Substitutions in a nanobody designed against the toxin RelE

The target is a bacterial RelE, the toxin of a toxin-antitoxin addiction module. The site on it combines hydrophobic side chains from strands and a helix with charged helical residues, several of them glutamates. All structures and binding effects described here are computed, and none has been measured.

Target sequence: MQTVIETEEYLKDAKRVGLSEQERMSIVEYFARHPDAGDEIQGTGGARKVRFAGKGKGKRGGYRVITFFSGTDIPVFLLNVFAKNERIDLSQAERNELKVILGTLAAAYRRKRAR

Starting nanobody sequence: EVQLQASGGGLVQAGGSLRLSCAASGRTSSIYLVAWFRQAPGKEREFVTAIRLKLDILSYTDSVKGRFTISRDNAKNTVYLEMNSLKPEDTAVYYCATSGSLVTLRSTYERSMDYWGQGTQVTVSS

Co-folded model of the target and the binder:
């Protein structure tokens, strides 16, 4: 079981797309057991996307969760969640930027743990 | 509760320079991301540049790379946008905004912002 962090941005997204508390808990539990789940987004340094079925919170479709997995030594981060009708295609420039951000985040967490 | 004051806009000839300021007050320790957006008449607001203060990461939209520089003065709680080699297509109202989110995708920057300043007009004449 790996620690899961719901980032502030993920929580804003969850509210925006109408995730229930039960759905949020289910997603956290899923990634605690499967931290490297989903398809890696190439060029991002560890971002992944996973699809989830929706449970009828005003929308009938599912959700896509964007995560960051860098290894078992730091938490898996939930970065964003989108409704299935939203576009989540990242340009090469966005992927490059995300790689820098995520690499810096991982290094900071590893430094914090080493203390 | 963060208050933002954007200033420094004006009229300048093509090829000229301006420096915009975004001064923050209130609960400034919660600011992790400062971004500049612009909106030309009849167009959607677009991302220009951002600085992640805790990580010292700078981001620029392609059309301003090499011409615009974002920087900060922590003593004054102010972020600057130095605009050089200005073009008529840079004419817009420029807005600064801040977020407490440490990690954001560029495609979600605008909706991630917690606080917005009032805009400052930049007009570049040919």
């Amino acid at each position: 079981m790996q620690t899961v962090i719901e980032t502030e941005e993920y929580l804003k997204d969850a509210k925006r797309v109408g995730l229930s508390e039960q759905e949020r808990m289910s997603i956290v539990e899923y990634f605690a057991r499967h931290p490297d789940a989903g398809d890696e987004i190439q060029g991002t340094g560890g971002a992944r996307k996973v699809r989830f079925a929706g449970k009828g919170k005003g929308k009938r479709g599912g959700y896509r969760v964007i995560t960051f997995f860098s290894g078992t030594d730091i938490p898996v981060f939930l970065l964003n969640v989108f409704a299935k009708n939203e576009r989540i295609d990242l340009s090469q420039a966005e992927r490059n930027e995300l790689k820098v951000i995520l690499g810096t985040l991982a290094a900071a967490y590893r430094r914090k743990r080493a203390r | 509760e963060v208050q933002l004051q954007a200033s420094g806009g004006g009229l300048v000839q093509a090829g000229g320079s301006l420096r915009l300021s975004c001064a923050a007050s209130g609960r400034t320790s919660s600011i992790y991301l400062v971004a500049w957006f612009r909106q030309a008449p009849g167009k959607e607001r677009e991302f220009v540049t951002a600085i992640r203060l805790k990580l010292d990461i700078l981001s620029y939209t392609d059309s301003v790379k090499g011409r615009f520089t974002i920087s900060r003065d922590n003593a004054k709680n102010t972020v600057y946008l130095e605009m050089n080699s200005l073009k008529p297509e840079d004419t817009a109202v420029y807005y600064c905004a801040t977020s407490g989110s440490l990690v954001t995708l560029r495609s979600t920057y605008e909706r991630s912002m917690d606080y917005w300043g009032q805009g400052t007009q930049v007009t570049v004449s040919s």

Residues are numbered sequentially along each chain, without an antibody numbering scheme. At the start, the binder's CDR3 loop places Leu105 against target Asn80, Phe82, Leu90 and Leu98, and makes polar contacts with target Glu9, Lys12, Glu94 and Glu97. CDR2 lies along the target helix that carries Glu97, Val100, Ile101 and Thr104. Each mutant is compared with the parent sequence, meaning the best design up to that point.

The first mutant changes valine 103 to proline and threonine 104 to valine in CDR3, and predicted affinity increases greatly. Val103 touched target Leu79 and Ile101. Val104 now covers these and target Leu98, while Pro103 replaces Thr104 against target Glu9. The new hydrophobic fit may outweigh the loss of polar bonds from binder Arg52 and Tyr109 to target Glu97. The substitutions are not separated here, and both enter the parent sequence.

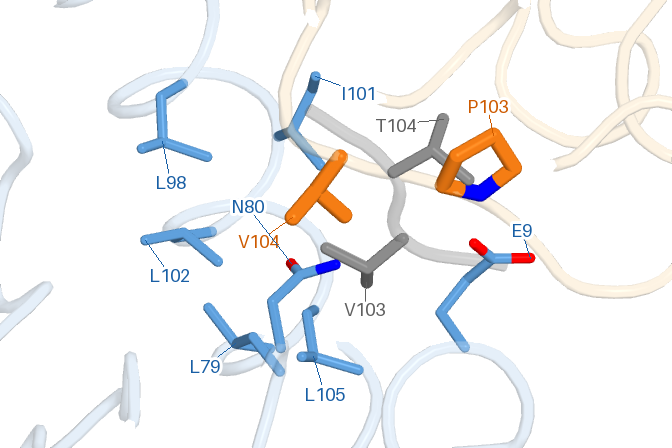
Valine 103 to proline and threonine 104 to valine, with old side chains in gray, new ones in orange, and target residues including Glu9, Leu79, Leu98 and Ile101 in blue. Only one of the repeated predictions is pictured each time, with dashes for its possible hydrogen bonds; the discussion ignores those that don't recur across predictions.

With serine 101 to asparagine and arginine 106 to tyrosine, both in CDR3, computed binding goes down sharply. Asn101 lacks the serine's hydrogen bonds to target Glu9 and Lys12. Tyr106 hydrogen bonds to target Glu94 and Glu97 but cannot keep the arginine's salt bridge to Glu97. Binder Arg52 and Tyr109 regain their bonds to that glutamate, apparently too little compensation, and binder Asp114 loses its salt bridge to target Lys12. The parent sequence is kept.

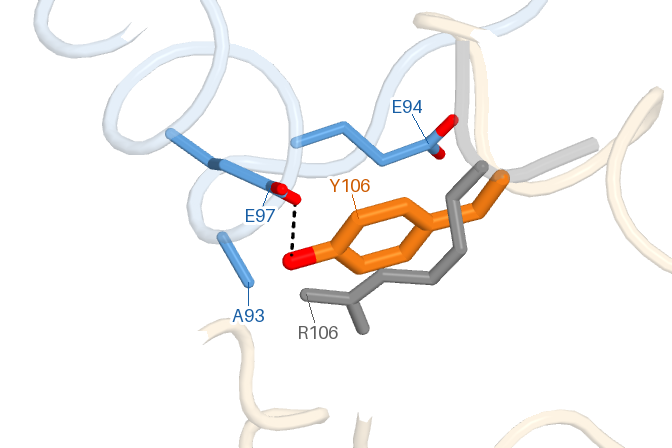
Arginine 106 to tyrosine, beside target Ala93, Glu94 and Glu97.

Changing serine 101 to isoleucine and leucine 102 to isoleucine makes the modelled interaction weaker. Binder residue 102 only grazes target Glu9 in either form. The isoleucine at 101 rests against target Glu8, Glu9 and Lys12 without the serine's hydrogen bonds, probably a poor exchange among charged neighbours. Neither substitution is retained.

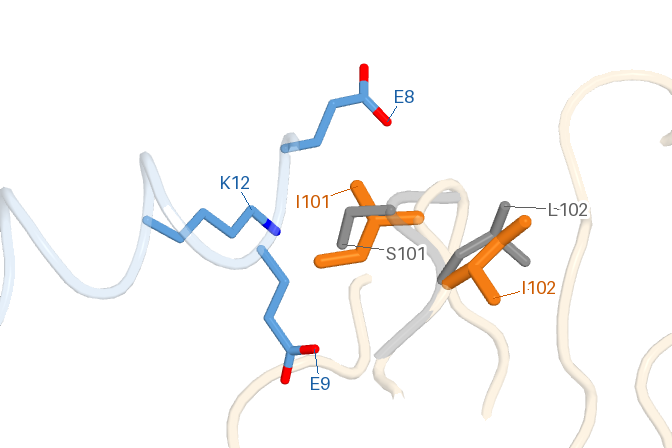
Serine 101 to isoleucine and leucine 102 to isoleucine, near target Glu8, Glu9 and Lys12.

A mutant combining serine 101 to alanine, arginine 106 to lysine and aspartate 114 to glutamate is much less likely to bind, by the model. In the parent, these CDR3 residues make polar bonds to target Glu9, Lys12 and Glu97. The charges are preserved, so side-chain geometry or the missing hydroxyl may matter, but the mutant cannot be placed reliably on the target and the cause stays open. It is discarded.

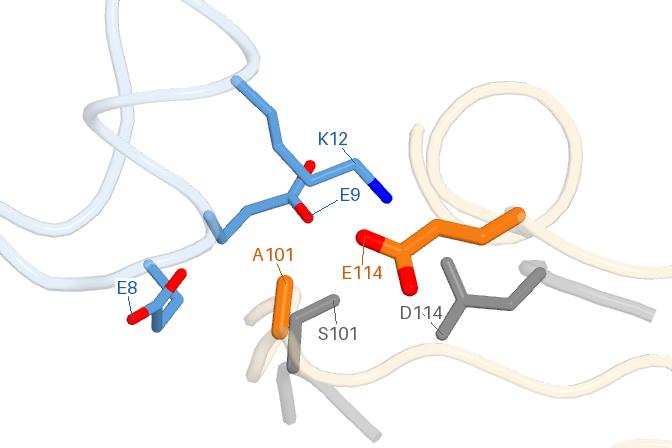
Serine 101 to alanine and aspartate 114 to glutamate, with target Glu8, Glu9 and Lys12.

Serine 59 to asparagine in CDR2, together with leucine 102 to lysine and arginine 106 to methionine, is predicted to be very damaging. Binder Ser59 and Arg106 both bonded to target Glu97, and methionine cannot form a salt bridge. A weakened hold on that glutamate is plausible, though no dependable structure shows it. The parent sequence stands.

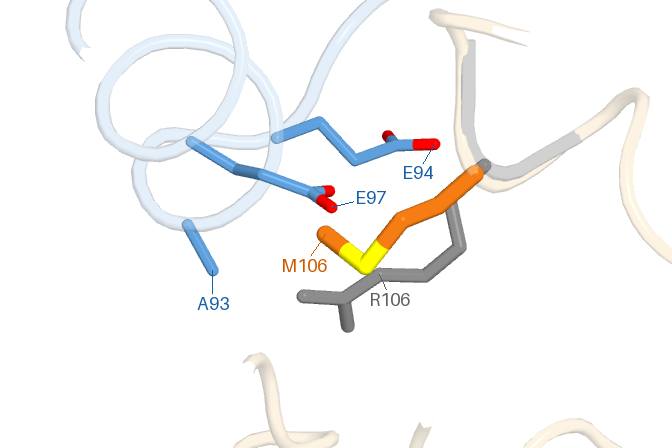
Arginine 106 to methionine, with target Ala93, Glu94 and Glu97.

The next mutant carries aspartate 56 to glycine, serine 101 to threonine and serine 112 to phenylalanine, and computed binding goes up. Residue 56, in CDR2, has no stable target contact before or after. Thr101 touches target Glu8 without the serine's hydrogen bonds. In CDR3, Phe112 trades a hydrogen bond to target Glu9 for packing against Glu9 and Lys12, whose carbon segments can support a ring. Binder Leu102 gains a backbone hydrogen bond to target Glu9, binder Leu105 exchanges target Leu90 for Ile66, and binder Asp114 loses its salt bridge. No single substitution can be credited, and all three are carried forward.

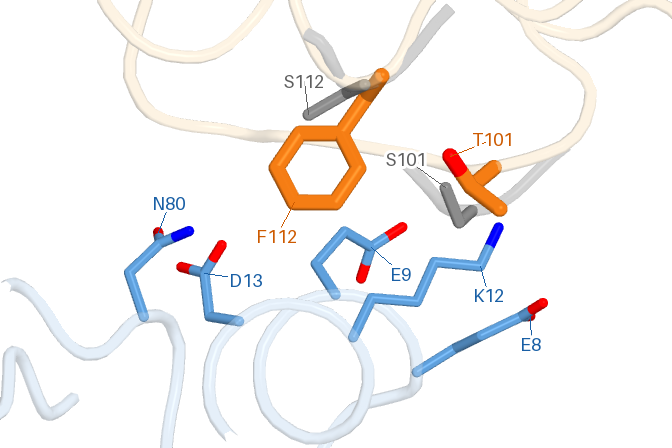
Serine 101 to threonine and serine 112 to phenylalanine, among target Glu8, Glu9, Lys12, Asp13 and Asn80.

On changing arginine 111 to lysine and phenylalanine 112 to serine, predicted affinity decreases greatly. Arg111 formed a salt bridge with target Asp13 and lay against target Arg16 despite their like charges. The mutant has no trustworthy binding position, so loss of the flat guanidinium group, the aromatic ring or both could be responsible. The parent keeps both residues.

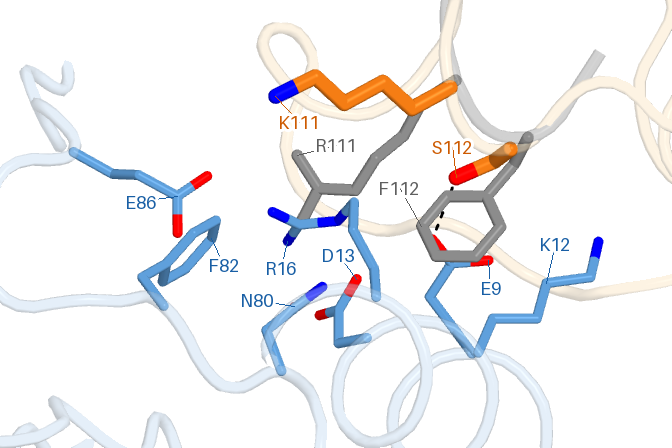
Arginine 111 to lysine and phenylalanine 112 to serine, with target residues including Glu9, Lys12, Asp13 and Arg16.

Proline 103 to serine, on its own, weakens the modelled interaction. A backbone hydrogen bond to target Glu9 replaces the proline's packing there, and nearby binder leucines gain contacts. These changes do not explain the decline, although proline's rigidity may help to shape the loop. Proline stays.

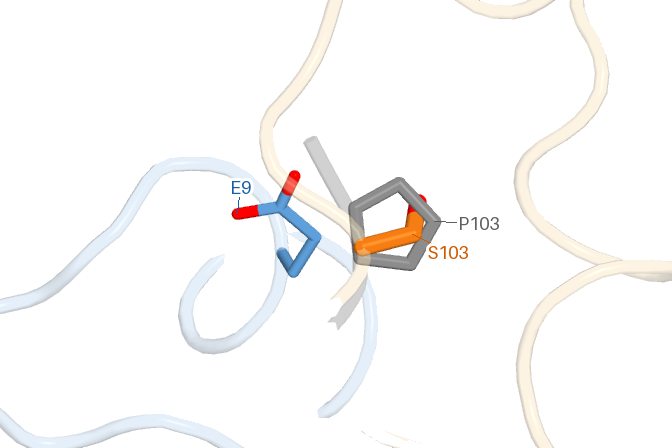
Proline 103 to serine, beside target Glu9.

Pairing threonine 101 to leucine with proline 103 to tyrosine sends computed binding steeply down. The original residues sat against target Glu8 and Glu9, respectively. Larger side chains might crowd these glutamates or reshape the loop, but the modelled complex is too uncertain to tell. This mutant is set aside.

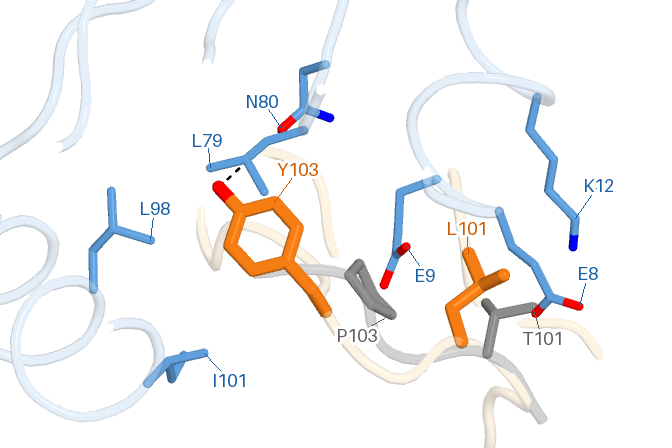
Threonine 101 to leucine and proline 103 to tyrosine, with target residues including Glu8, Glu9, Lys12 and Leu79.

The single substitution proline 103 to isoleucine is predicted to be strongly damaging. Isoleucine hardly reaches target Glu9, and its neighbours are disturbed. The backbone hydrogen bond to Glu9 shifts from binder Leu102 to Val104, Val104 leaves target Ile101, and binder Leu105 leaves target Ile66. Taken with the serine and tyrosine mutants, this suggests that proline, which is retained, positions the adjoining hydrophobic residues.

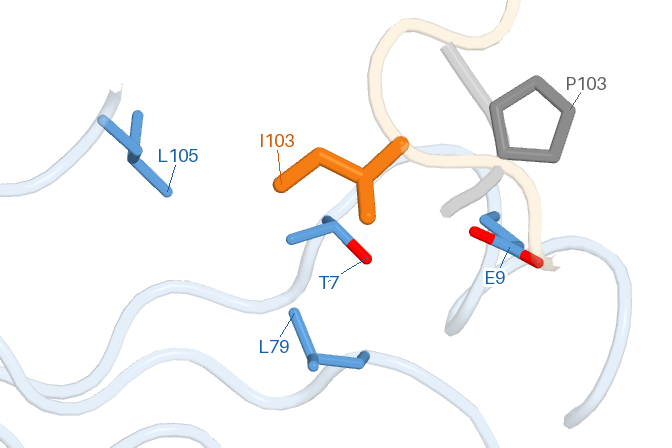
Proline 103 to isoleucine, near target Thr7, Glu9, Leu79 and Leu105.

With arginine 52 to histidine in CDR2, the modelled interaction gets stronger. Arginine lay against target Ile101, which the shorter histidine only brushes, while binder Leu55 and Leu102 both gain contact with target Leu105. The benefit may therefore be indirect, with a smaller side chain letting these leucines settle against the helix. His52 joins the parent sequence.

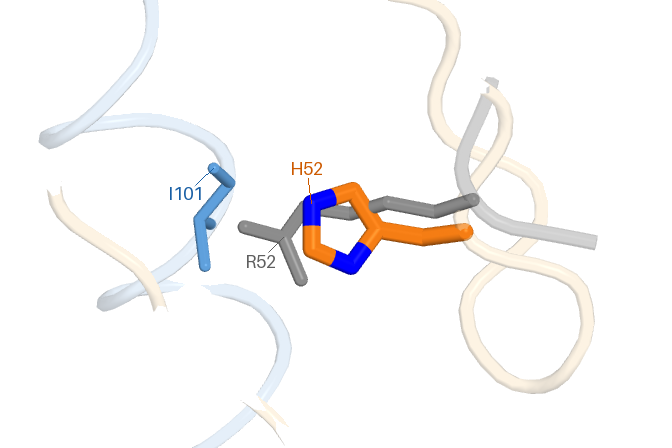
Arginine 52 to histidine, beside target Ile101.

Threonine 101 to isoleucine decreases predicted affinity. In the current parent, Thr101 touches target Glu8 and Glu9 and hydrogen bonds to Glu9. Isoleucine adds contact with target Lys12, but that hydrogen bond disappears, as does the backbone bond between binder Leu102 and Glu9. As with the earlier isoleucine here, extra packing seems not to replace a hydroxyl. Threonine is kept.

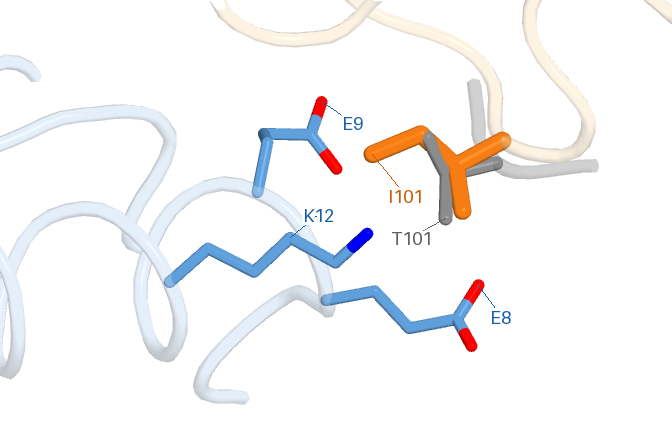
Threonine 101 to isoleucine, with target Glu8, Glu9 and Lys12.

Changing the binder's leucine 105 to glycine makes it far less likely to bind, by the model. The leucine nestled among target Ile66, Asn80, Phe82 and Leu98, and without it no reliable complex is predicted. It is probably a hydrophobic anchor, although glycine may also loosen the loop. The substitution is dropped.

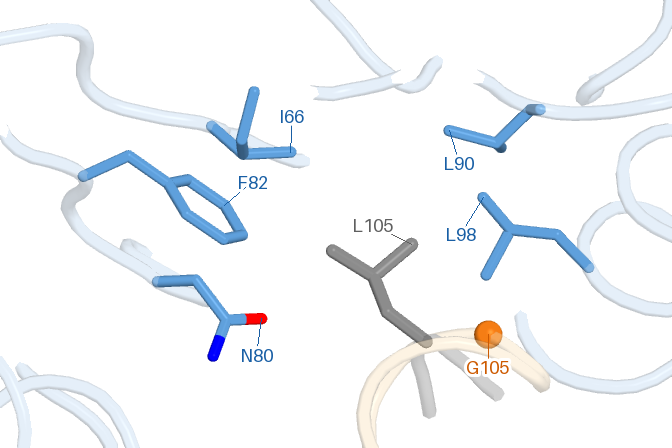
Leucine 105 to glycine, with the mutant overlaid on the parent's pose, among target Ile66, Asn80, Phe82, Leu90 and Leu98.

For leucine 102 to phenylalanine with phenylalanine 112 to asparagine, the modelled interaction gets much weaker. Binder Phe102 touches target Ile101 instead of target Leu105 and lacks the backbone bond to target Glu9. Asn112 hydrogen bonds to Glu9 but gives up the ring's packing against Glu9 and Lys12. Binder Leu55, Thr101 and Leu105 also lose contacts. Either substitution could contribute, and neither is kept.

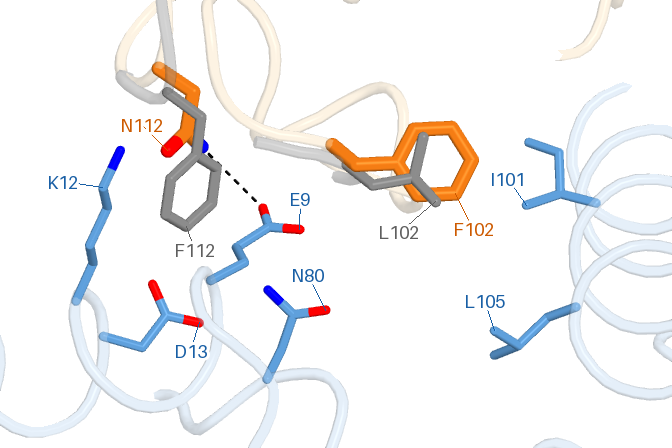
Leucine 102 to phenylalanine and phenylalanine 112 to asparagine, with target residues including Glu9, Lys12, Ile101 and Leu105.

After serine 59 to proline in CDR2, computed binding goes down by a large margin. Proline cannot donate the serine's hydrogen bond to target Glu97 and makes no lasting target contact. Binder Leu55 and Leu102 also leave target Leu105, and binder Leu105 shifts from target Ile66 to Leu90, so a backbone distortion may add to the loss. Serine remains.

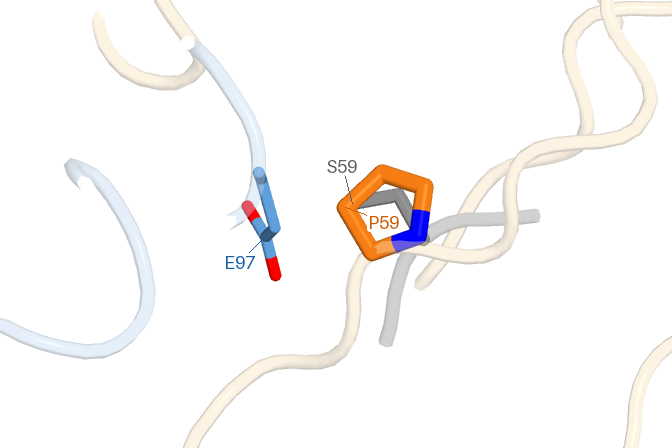
Serine 59 to proline, beside target Glu97.

The best design carries His52, Gly56, Thr101, Pro103, Val104 and Phe112. Its predicted affinity is far higher than that of the starting nanobody, and its interface is modelled with confidence.

Final sequence: EVQLQASGGGLVQAGGSLRLSCAASGRTSSIYLVAWFRQAPGKEREFVTAIHLKLGILSYTDSVKGRFTISRDNAKNTVYLEMNSLKPEDTAVYYCATSGTLPVLRSTYERFMDYWGQGTQVTVSS

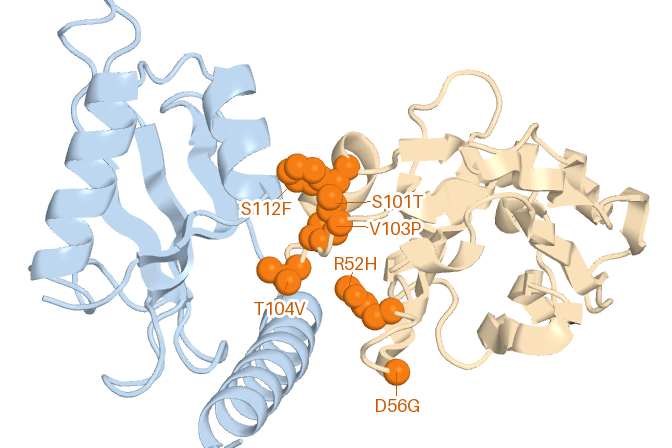
The whole final complex, with the target in pale blue, the binder in pale orange, and side chains that differ from the start as orange spheres.

The predictions favor a CDR3 with proline at 103 followed by aliphatic side chains, with Val104 against target Leu79, Leu98 and Ile101, and Leu105 against target Ile66, Asn80, Phe82 and Leu98. Binder Leu55, Ile57 and Leu102 extend this hydrophobic surface along the target helix, and histidine is preferred to arginine at binder position 52.

Around that core, they favor a small hydroxyl residue at binder position 101 beside target Glu9, and binder Ser59 and Arg106 bonded to target Glu97. They also favor binder Arg111 facing target Asp13 and an aromatic ring at 112 against target Glu9 and Lys12, although positions 106, 111 and 112 are varied only in combinations. They argue against replacing binder Pro103, removing the side chain of binder Leu105, or placing isoleucine at 101 or proline at 59.